Design review of a minibinder against a phage tail protein

The target, a phage tail protein from Planctomycetota or possibly one domain of it: MSSFPTLSVNPDAVGFQQEAATDPTLRNGFENGKVQTRAKFTSVPQKWSFNYSQLSNTDKELIETFERTTVRYGADSFTWVNPVDNASYTVKFGKLVVYTLEDSQQHEWNVQIEIVEV

The starting design, a 94-residue minibinder: SMDVRGLSGSSRRRARRMERAIREVAAHASPRIRRANRRVVRLAMLALAAHLRGSPASRRYVREARREARKFSGLAQMSAEDYVRLARRYMNQQ

The site lay mostly on target loops, taking in Val9 to Val14, Phe16, Ser53, Gln54, Pro83 and Val84, with Glu108 on a strand. All structures and binding effects here are computed, not measured, and may be mistaken.

The binder presented mainly its fourth helix. Along it, Met78 nestled among target Asn10, Pro11, Ala13, Phe16, Pro83 and Val84. Glu81 rested on Val9 and hydrogen-bonded to the Asn10 backbone, while Asp82 bonded to the backbone of Ala13 and Val14, close to the like-charged Asp12. Arg85 formed a salt bridge with Asp12 and hydrogen bonds to Asn10, Ser53 and Gln54, and Arg88 reached Gln54 and Glu108. From the first helix, His28 leaned on target Val14. Mutations below are all in the binder, and each variant was built on and compared with the best design so far.

Met78→Phe made the modelled interaction much weaker. The ring kept methionine's target neighbours and added Asp12, but binder Arg85 lost its hydrogen bond to the target Ser53 backbone. A rigid ring may fit this largely hydrophobic patch less well than a flexible chain.

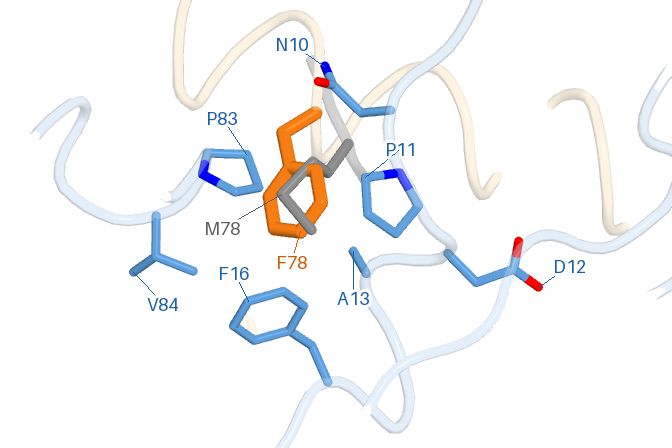
Met78→Phe near target Pro11, Phe16 and Val84, with the old side chain gray, the new one orange and target residues blue. Dashes in these pictures mark polar contacts in a single prediction; the text follows the consensus of the predictions, so the two can differ.

Arg85→Val also weakened the predicted interaction greatly. Valine lay against target Ser53 and Gln54, but the Asp12 salt bridge and the position's hydrogen bonds were gone. A short, uncharged side chain probably could not satisfy this polar surface.

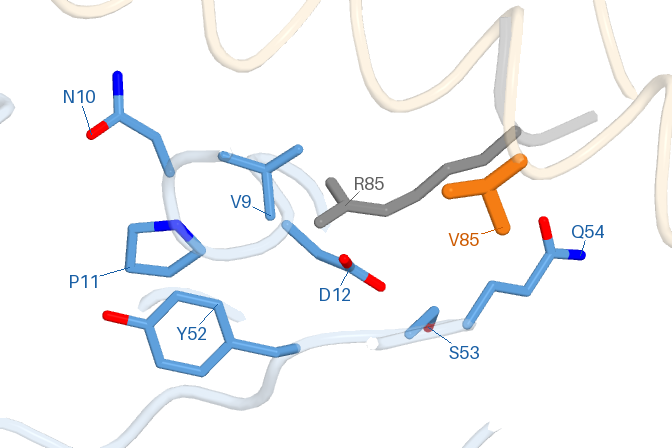
Arg85→Val beside target Asp12, Ser53 and Gln54.

With Met78→Phe/Arg85→Gln, the modelled interaction was far weaker, and the binder could not be placed reliably. The phenylalanine had already been costly alone, and glutamine removed the charge facing target Asp12, though its share of the loss is unknown.

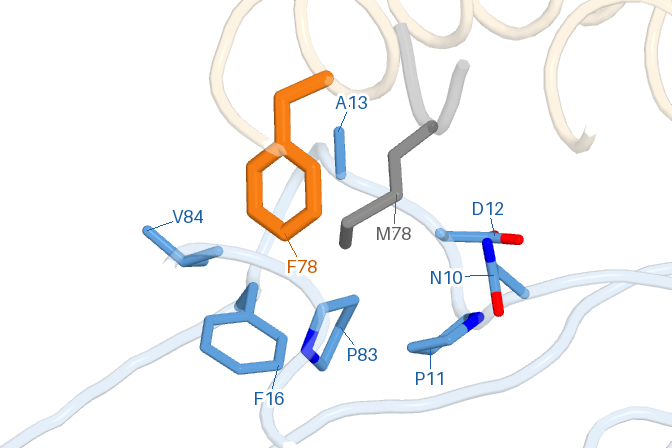
Met78→Phe, from the double mutation, near target Pro11, Phe16 and Val84.

Glu81→Asn/Arg88→Glu brought a large drop in predicted binding and left the docking uncertain. Asparagine shortened the side chain that had reached target Val9 and Asn10, and glutamate put a negative charge where arginine had paired with Glu108. Either could have been responsible.

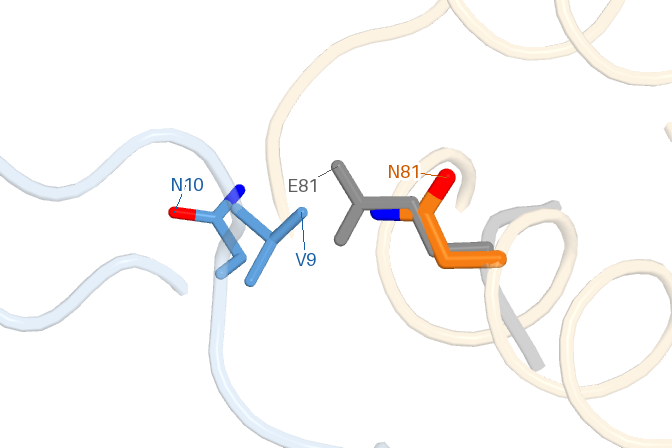
Glu81→Asn beside target Val9 and Asn10.

After Asp82→Leu, the modelled interaction became weaker. Leucine touched target Asp12 but could not make aspartate's hydrogen bonds to Ala13 and Val14. Binder Arg85 and Arg88 also lost hydrogen bonds to target Gln54, suggesting that the bulkier group disturbed the seating of the helix.

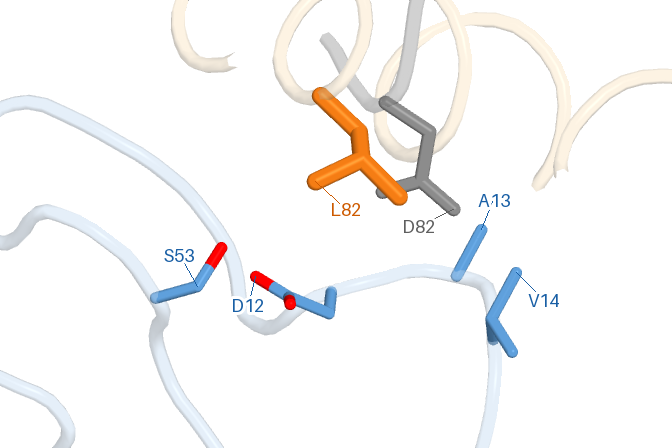
Asp82→Leu near target Asp12, Ala13 and Val14.

Asp82→His weakened the computed interaction severely, leaving no dependable binding arrangement. Histidine can form hydrogen bonds, but its ring may have been too large for the space against the target's Asp12 to Val14 loop.

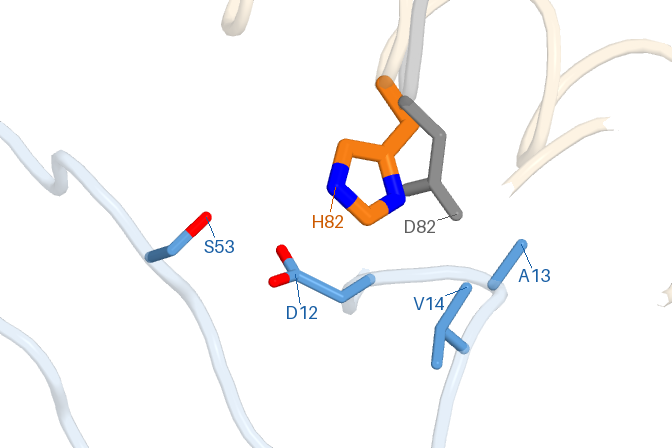
Asp82→His near target Asp12, Ala13 and Val14.

For Glu81→Arg/Arg89→Glu, the predicted interaction was much weaker, with no trustworthy placement. These two charge reversals on the fourth helix affected a residue that had bonded to target Asn10 and one that had only grazed Ser53, Gln54 and Glu102. Their effects could not be separated.

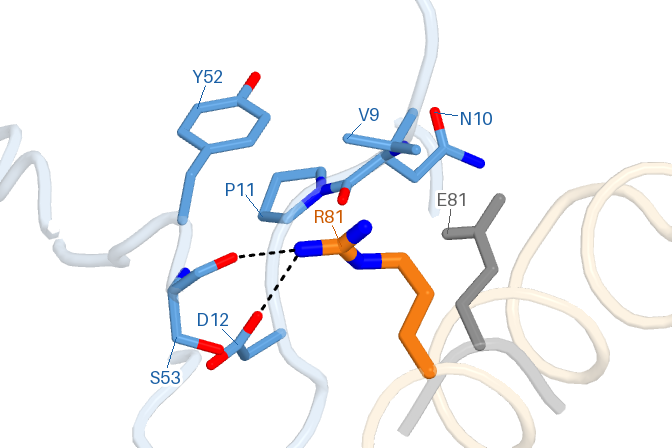
Glu81→Arg with target Val9, Asn10 and Asp12.

Asp82→Gly left the modelled interaction about as strong as before. Glycine made no lasting target contact, and binder His28 lost touch with target Val14, while binder Leu75 gained Val84. Aspartate's hydrogen bonds were therefore dispensable, perhaps because removing it also relieved repulsion from Asp12. That would make bulk the likelier trouble with leucine and histidine.

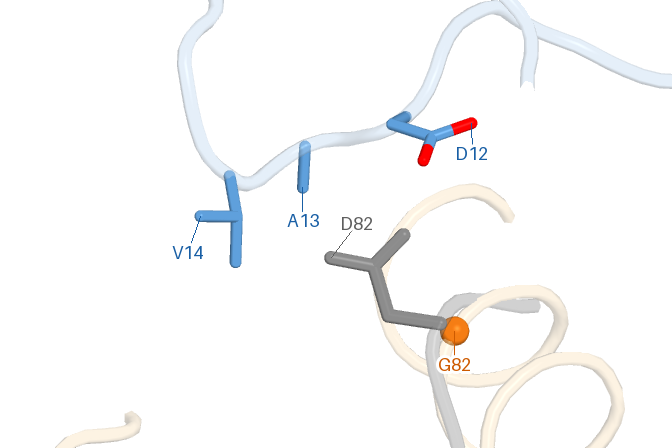
Asp82→Gly beside target Asp12, Ala13 and Val14.

Gly74→Arg/Asp82→Ser gave a far weaker predicted interaction and an unresolved binding position. Gly74 sat in a binder loop that brushed target Pro83, where arginine might crowd the target or restrict the backbone. Serine shortened the side chain facing Ala13 and Val14, and neither mutation could be blamed alone.

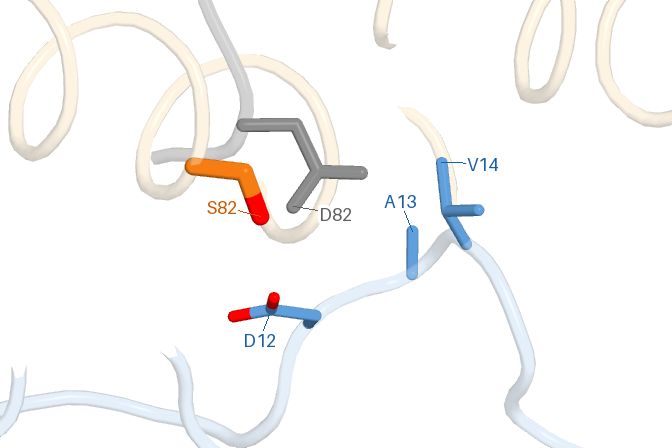
Asp82→Ser near target Asp12, Ala13 and Val14.

The modelled interaction fell sharply with Arg85→Asn. Asparagine kept only a contact with target Gln54, and hydrogen bonds from binder Glu81 to Asn10 and from Arg88 to Gln54 disappeared too. Polarity alone was apparently insufficient without arginine's reach and charge.

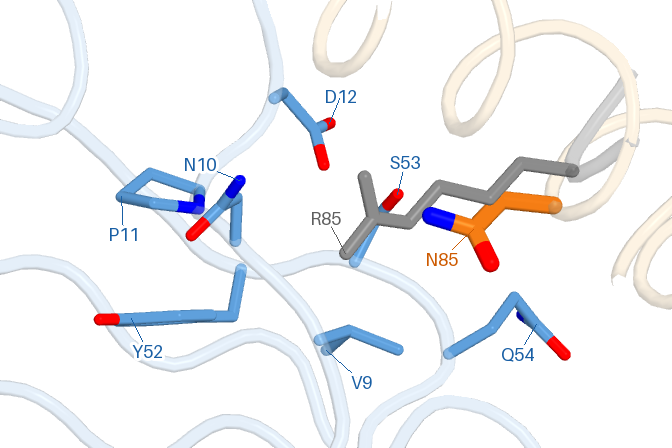
Arg85→Asn among target Asn10, Asp12, Ser53 and Gln54.

Gln77→Tyr/Arg89→Tyr made the predicted interaction much weaker, and no convincing complex emerged. Both positions lay at the margins of the interface, Gln77 near target Asn10 and Arg89 near Ser53 and Gln54. Such light contacts did not explain so large a loss.

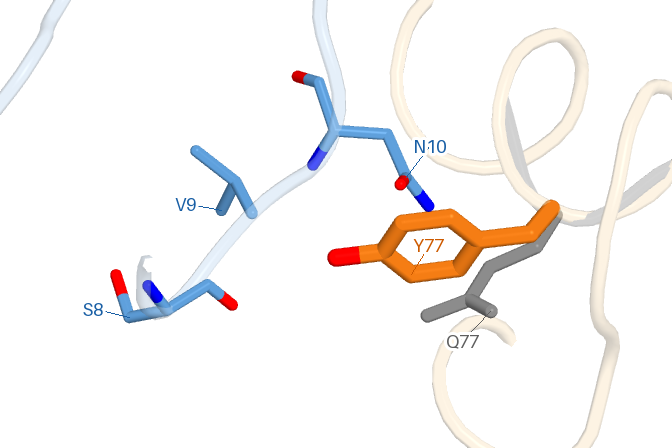
Gln77→Tyr, laid onto the earlier design's pose, near target Ser8, Val9 and Asn10.

With Ser55→Asp/Glu81→Gln, the modelled interaction grew stronger, and this variant became the best design so far. Glutamine preserved the Val9 contact and the hydrogen bond to the target Asn10 backbone, and now also rested against Asn10, as binder Gln77 gained a hydrogen bond to it. A neutral side chain of glutamate's length may suit a loop that carries the acidic Asp12. Position 55, in a binder loop, made no stable target contact before or after, but the gain belongs to the pair.

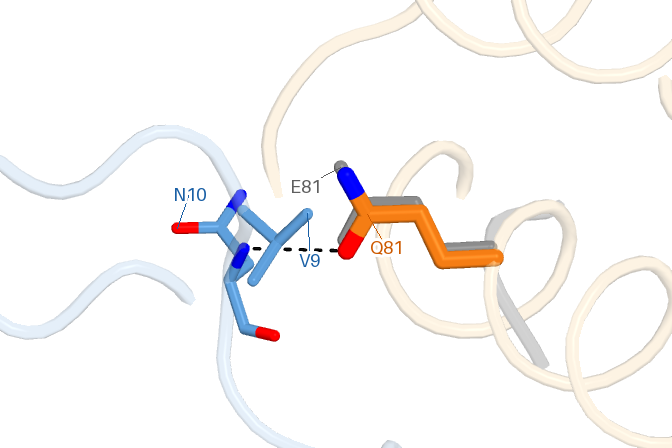
Glu81→Gln beside target Val9 and Asn10.

Added to that design, Ser79→Phe strengthened the predicted interaction further and was carried forward with the previous pair. Serine, on the fourth helix, had scarcely reached target Ala13, whereas phenylalanine lay against it. The ring probably helped by covering exposed nonpolar surface.

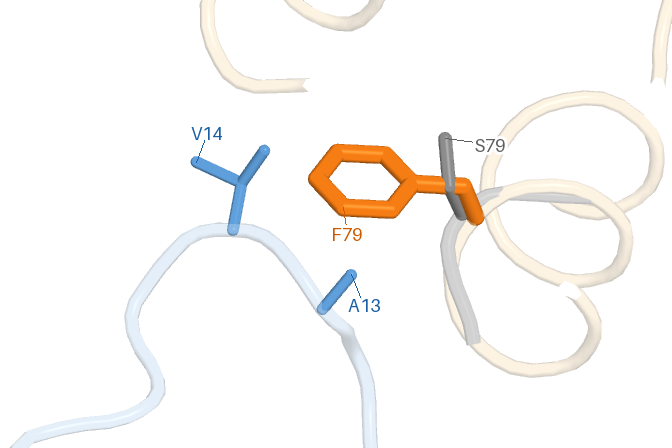
Ser79→Phe next to target Ala13 and Val14.

Asp82→Ser/Arg88→Lys left the modelled interaction far weaker. Serine kept the hydrogen bond to the target Ala13 backbone but lost the one to Val14. Lysine retained the Glu108 salt bridge and touched Gln54 without bonding to it. Since glycine had been tolerated at 82, lost bonds there are an incomplete explanation, and neither mutation was tested alone.

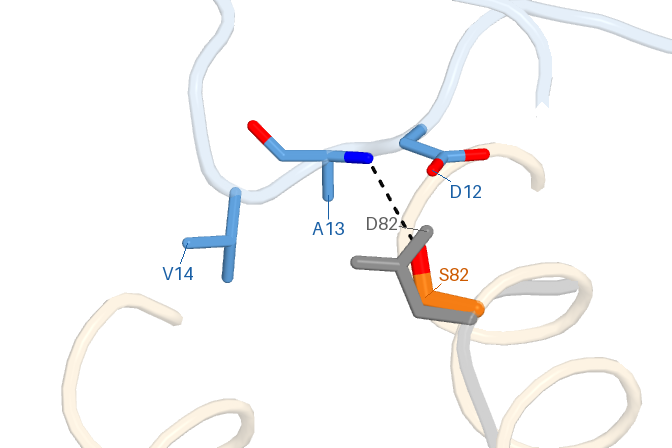
Asp82→Ser, from the variant with Arg88→Lys, beside target Asp12, Ala13 and Val14.

Predicted binding weakened greatly with Gly74→Glu, and the binder's placement became uncertain. Glycine had only skimmed target Asn10 and Pro83. As with the earlier arginine, the loop may have needed glycine's small size or backbone freedom, and glutamate could also have been repelled by target Asp85.

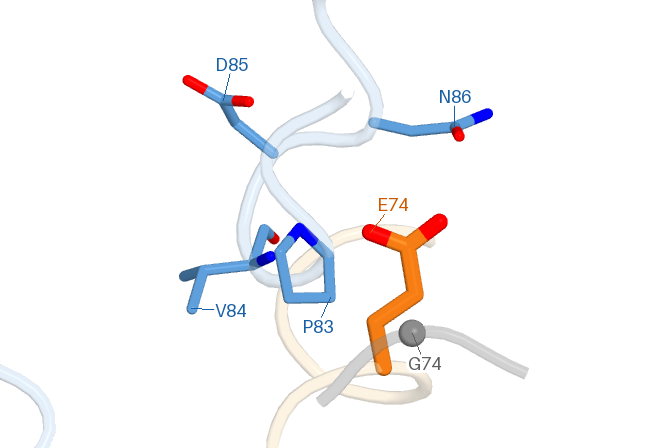
Gly74→Glu near target Pro83, Val84, Asp85 and Asn86.

Arg39→Pro/Arg85→Lys hardly altered the strength of the modelled interaction and was not kept. Position 39, in the second helix, had no persistent target contact either way. Lysine lost the hydrogen bond to target Asn10 but preserved the Asp12 salt bridge and the bonds to Ser53 and Gln54. Set beside valine and asparagine, this suggests that a long, positive side chain was what mattered.

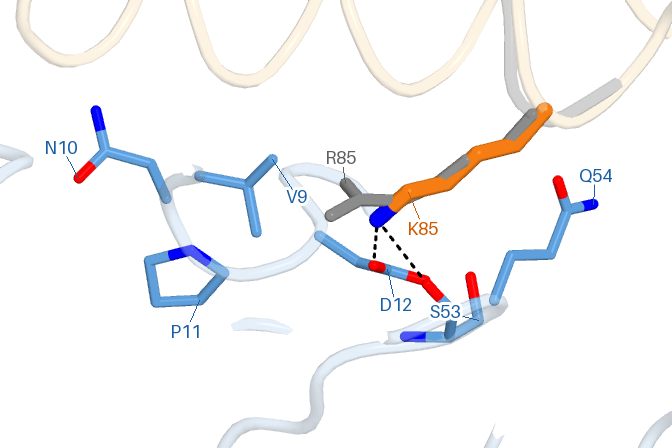
Arg85→Lys among target Asp12, Ser53 and Gln54.

Arg89→Met left the predicted interaction essentially unchanged. Arginine had brushed target Ser53 and Gln54, and methionine brushed only Gln54, so the charge at this edge seemed to contribute little.

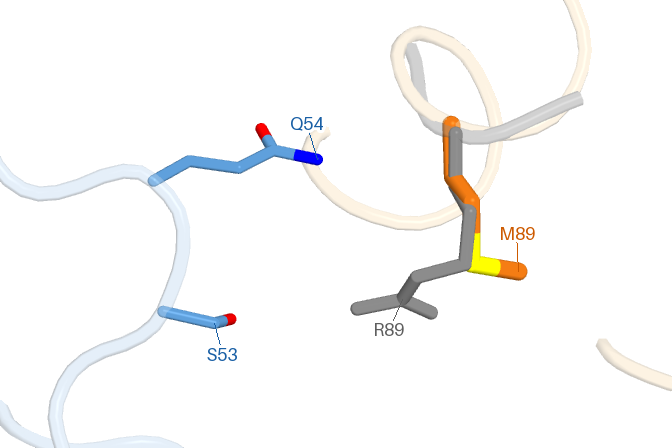
Arg89→Met near target Ser53 and Gln54.

Nor did Arg70→Tyr make an appreciable difference to the modelled interaction. This position on the third helix went from no regular target contact to a glancing one with Ser8, probably too little to matter.

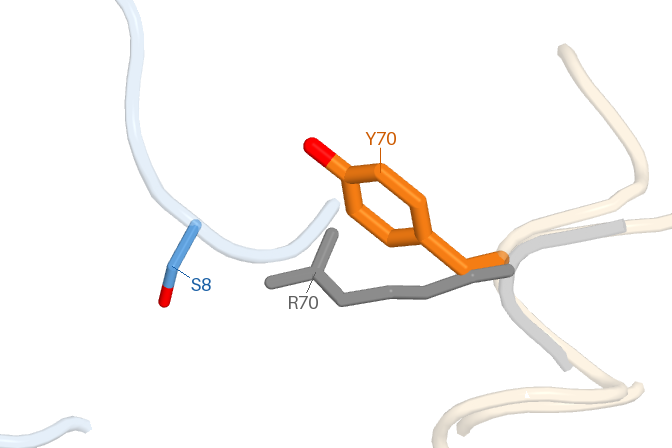
Arg70→Tyr near target Ser8.

Met78→Lys made the predicted interaction far weaker, with no reliable docking. Lysine is flexible like methionine, but burying its charge among target Pro11, Phe16, Pro83 and Val84 would probably be costly.

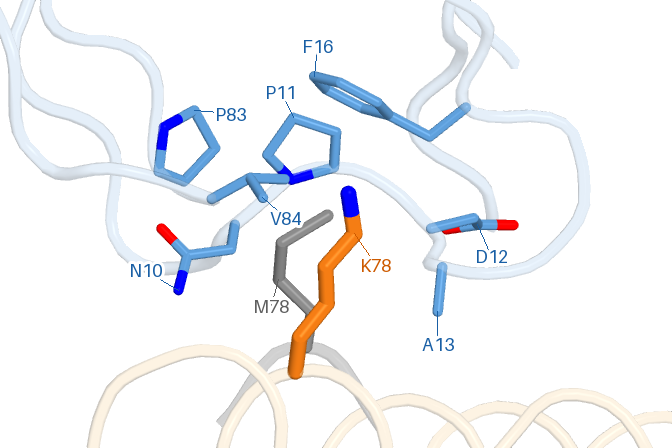
Met78→Lys with target Pro11, Phe16, Pro83 and Val84.

The best design overall carried Ser55→Asp/Ser79→Phe/Glu81→Gln. Its modelled interaction was much stronger than that of the starting design, and its interface was confidently predicted, with binder Val25 now joining His28 against target Val14.

The final sequence: SMDVRGLSGSSRRRARRMERAIREVAAHASPRIRRANRRVVRLAMLALAAHLRGDPASRRYVREARREARKFSGLAQMFAQDYVRLARRYMNQQ

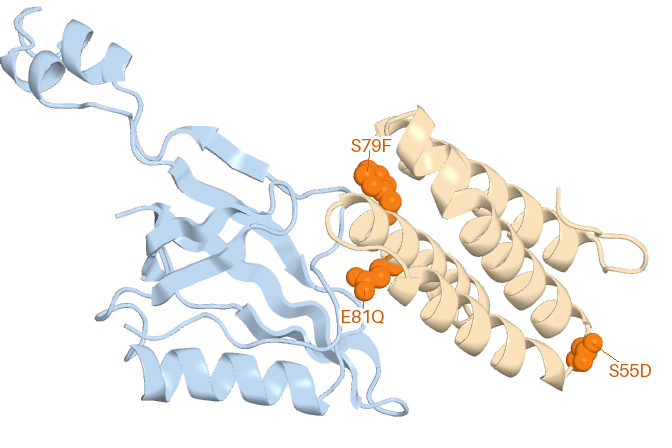
The whole final complex, with the target pale blue, the binder pale orange and side chains that differ from the start as orange spheres.

The predictions favor a binder that lays its fourth helix along the target's Val9 to Val14 loop. Position 78 wants a flexible, hydrophobic side chain, with methionine preferred to both phenylalanine and lysine. Position 85 wants a long, positive one to pair with target Asp12 and reach Ser53 and Gln54. Phenylalanine at 79 is favored over serine for covering Ala13, and glutamine at 81 is favored beside Val9 and Asn10, though it was tested only with Asp55. Arg88, facing Gln54 and Glu108, is worth keeping, although it was never changed alone. The predictions argue against bulky residues at 82, where aspartate or glycine served, against large charged replacements for Gly74, and against short, neutral side chains at 85. Single changes at the peripheral positions 70 and 89 offered no predicted gain.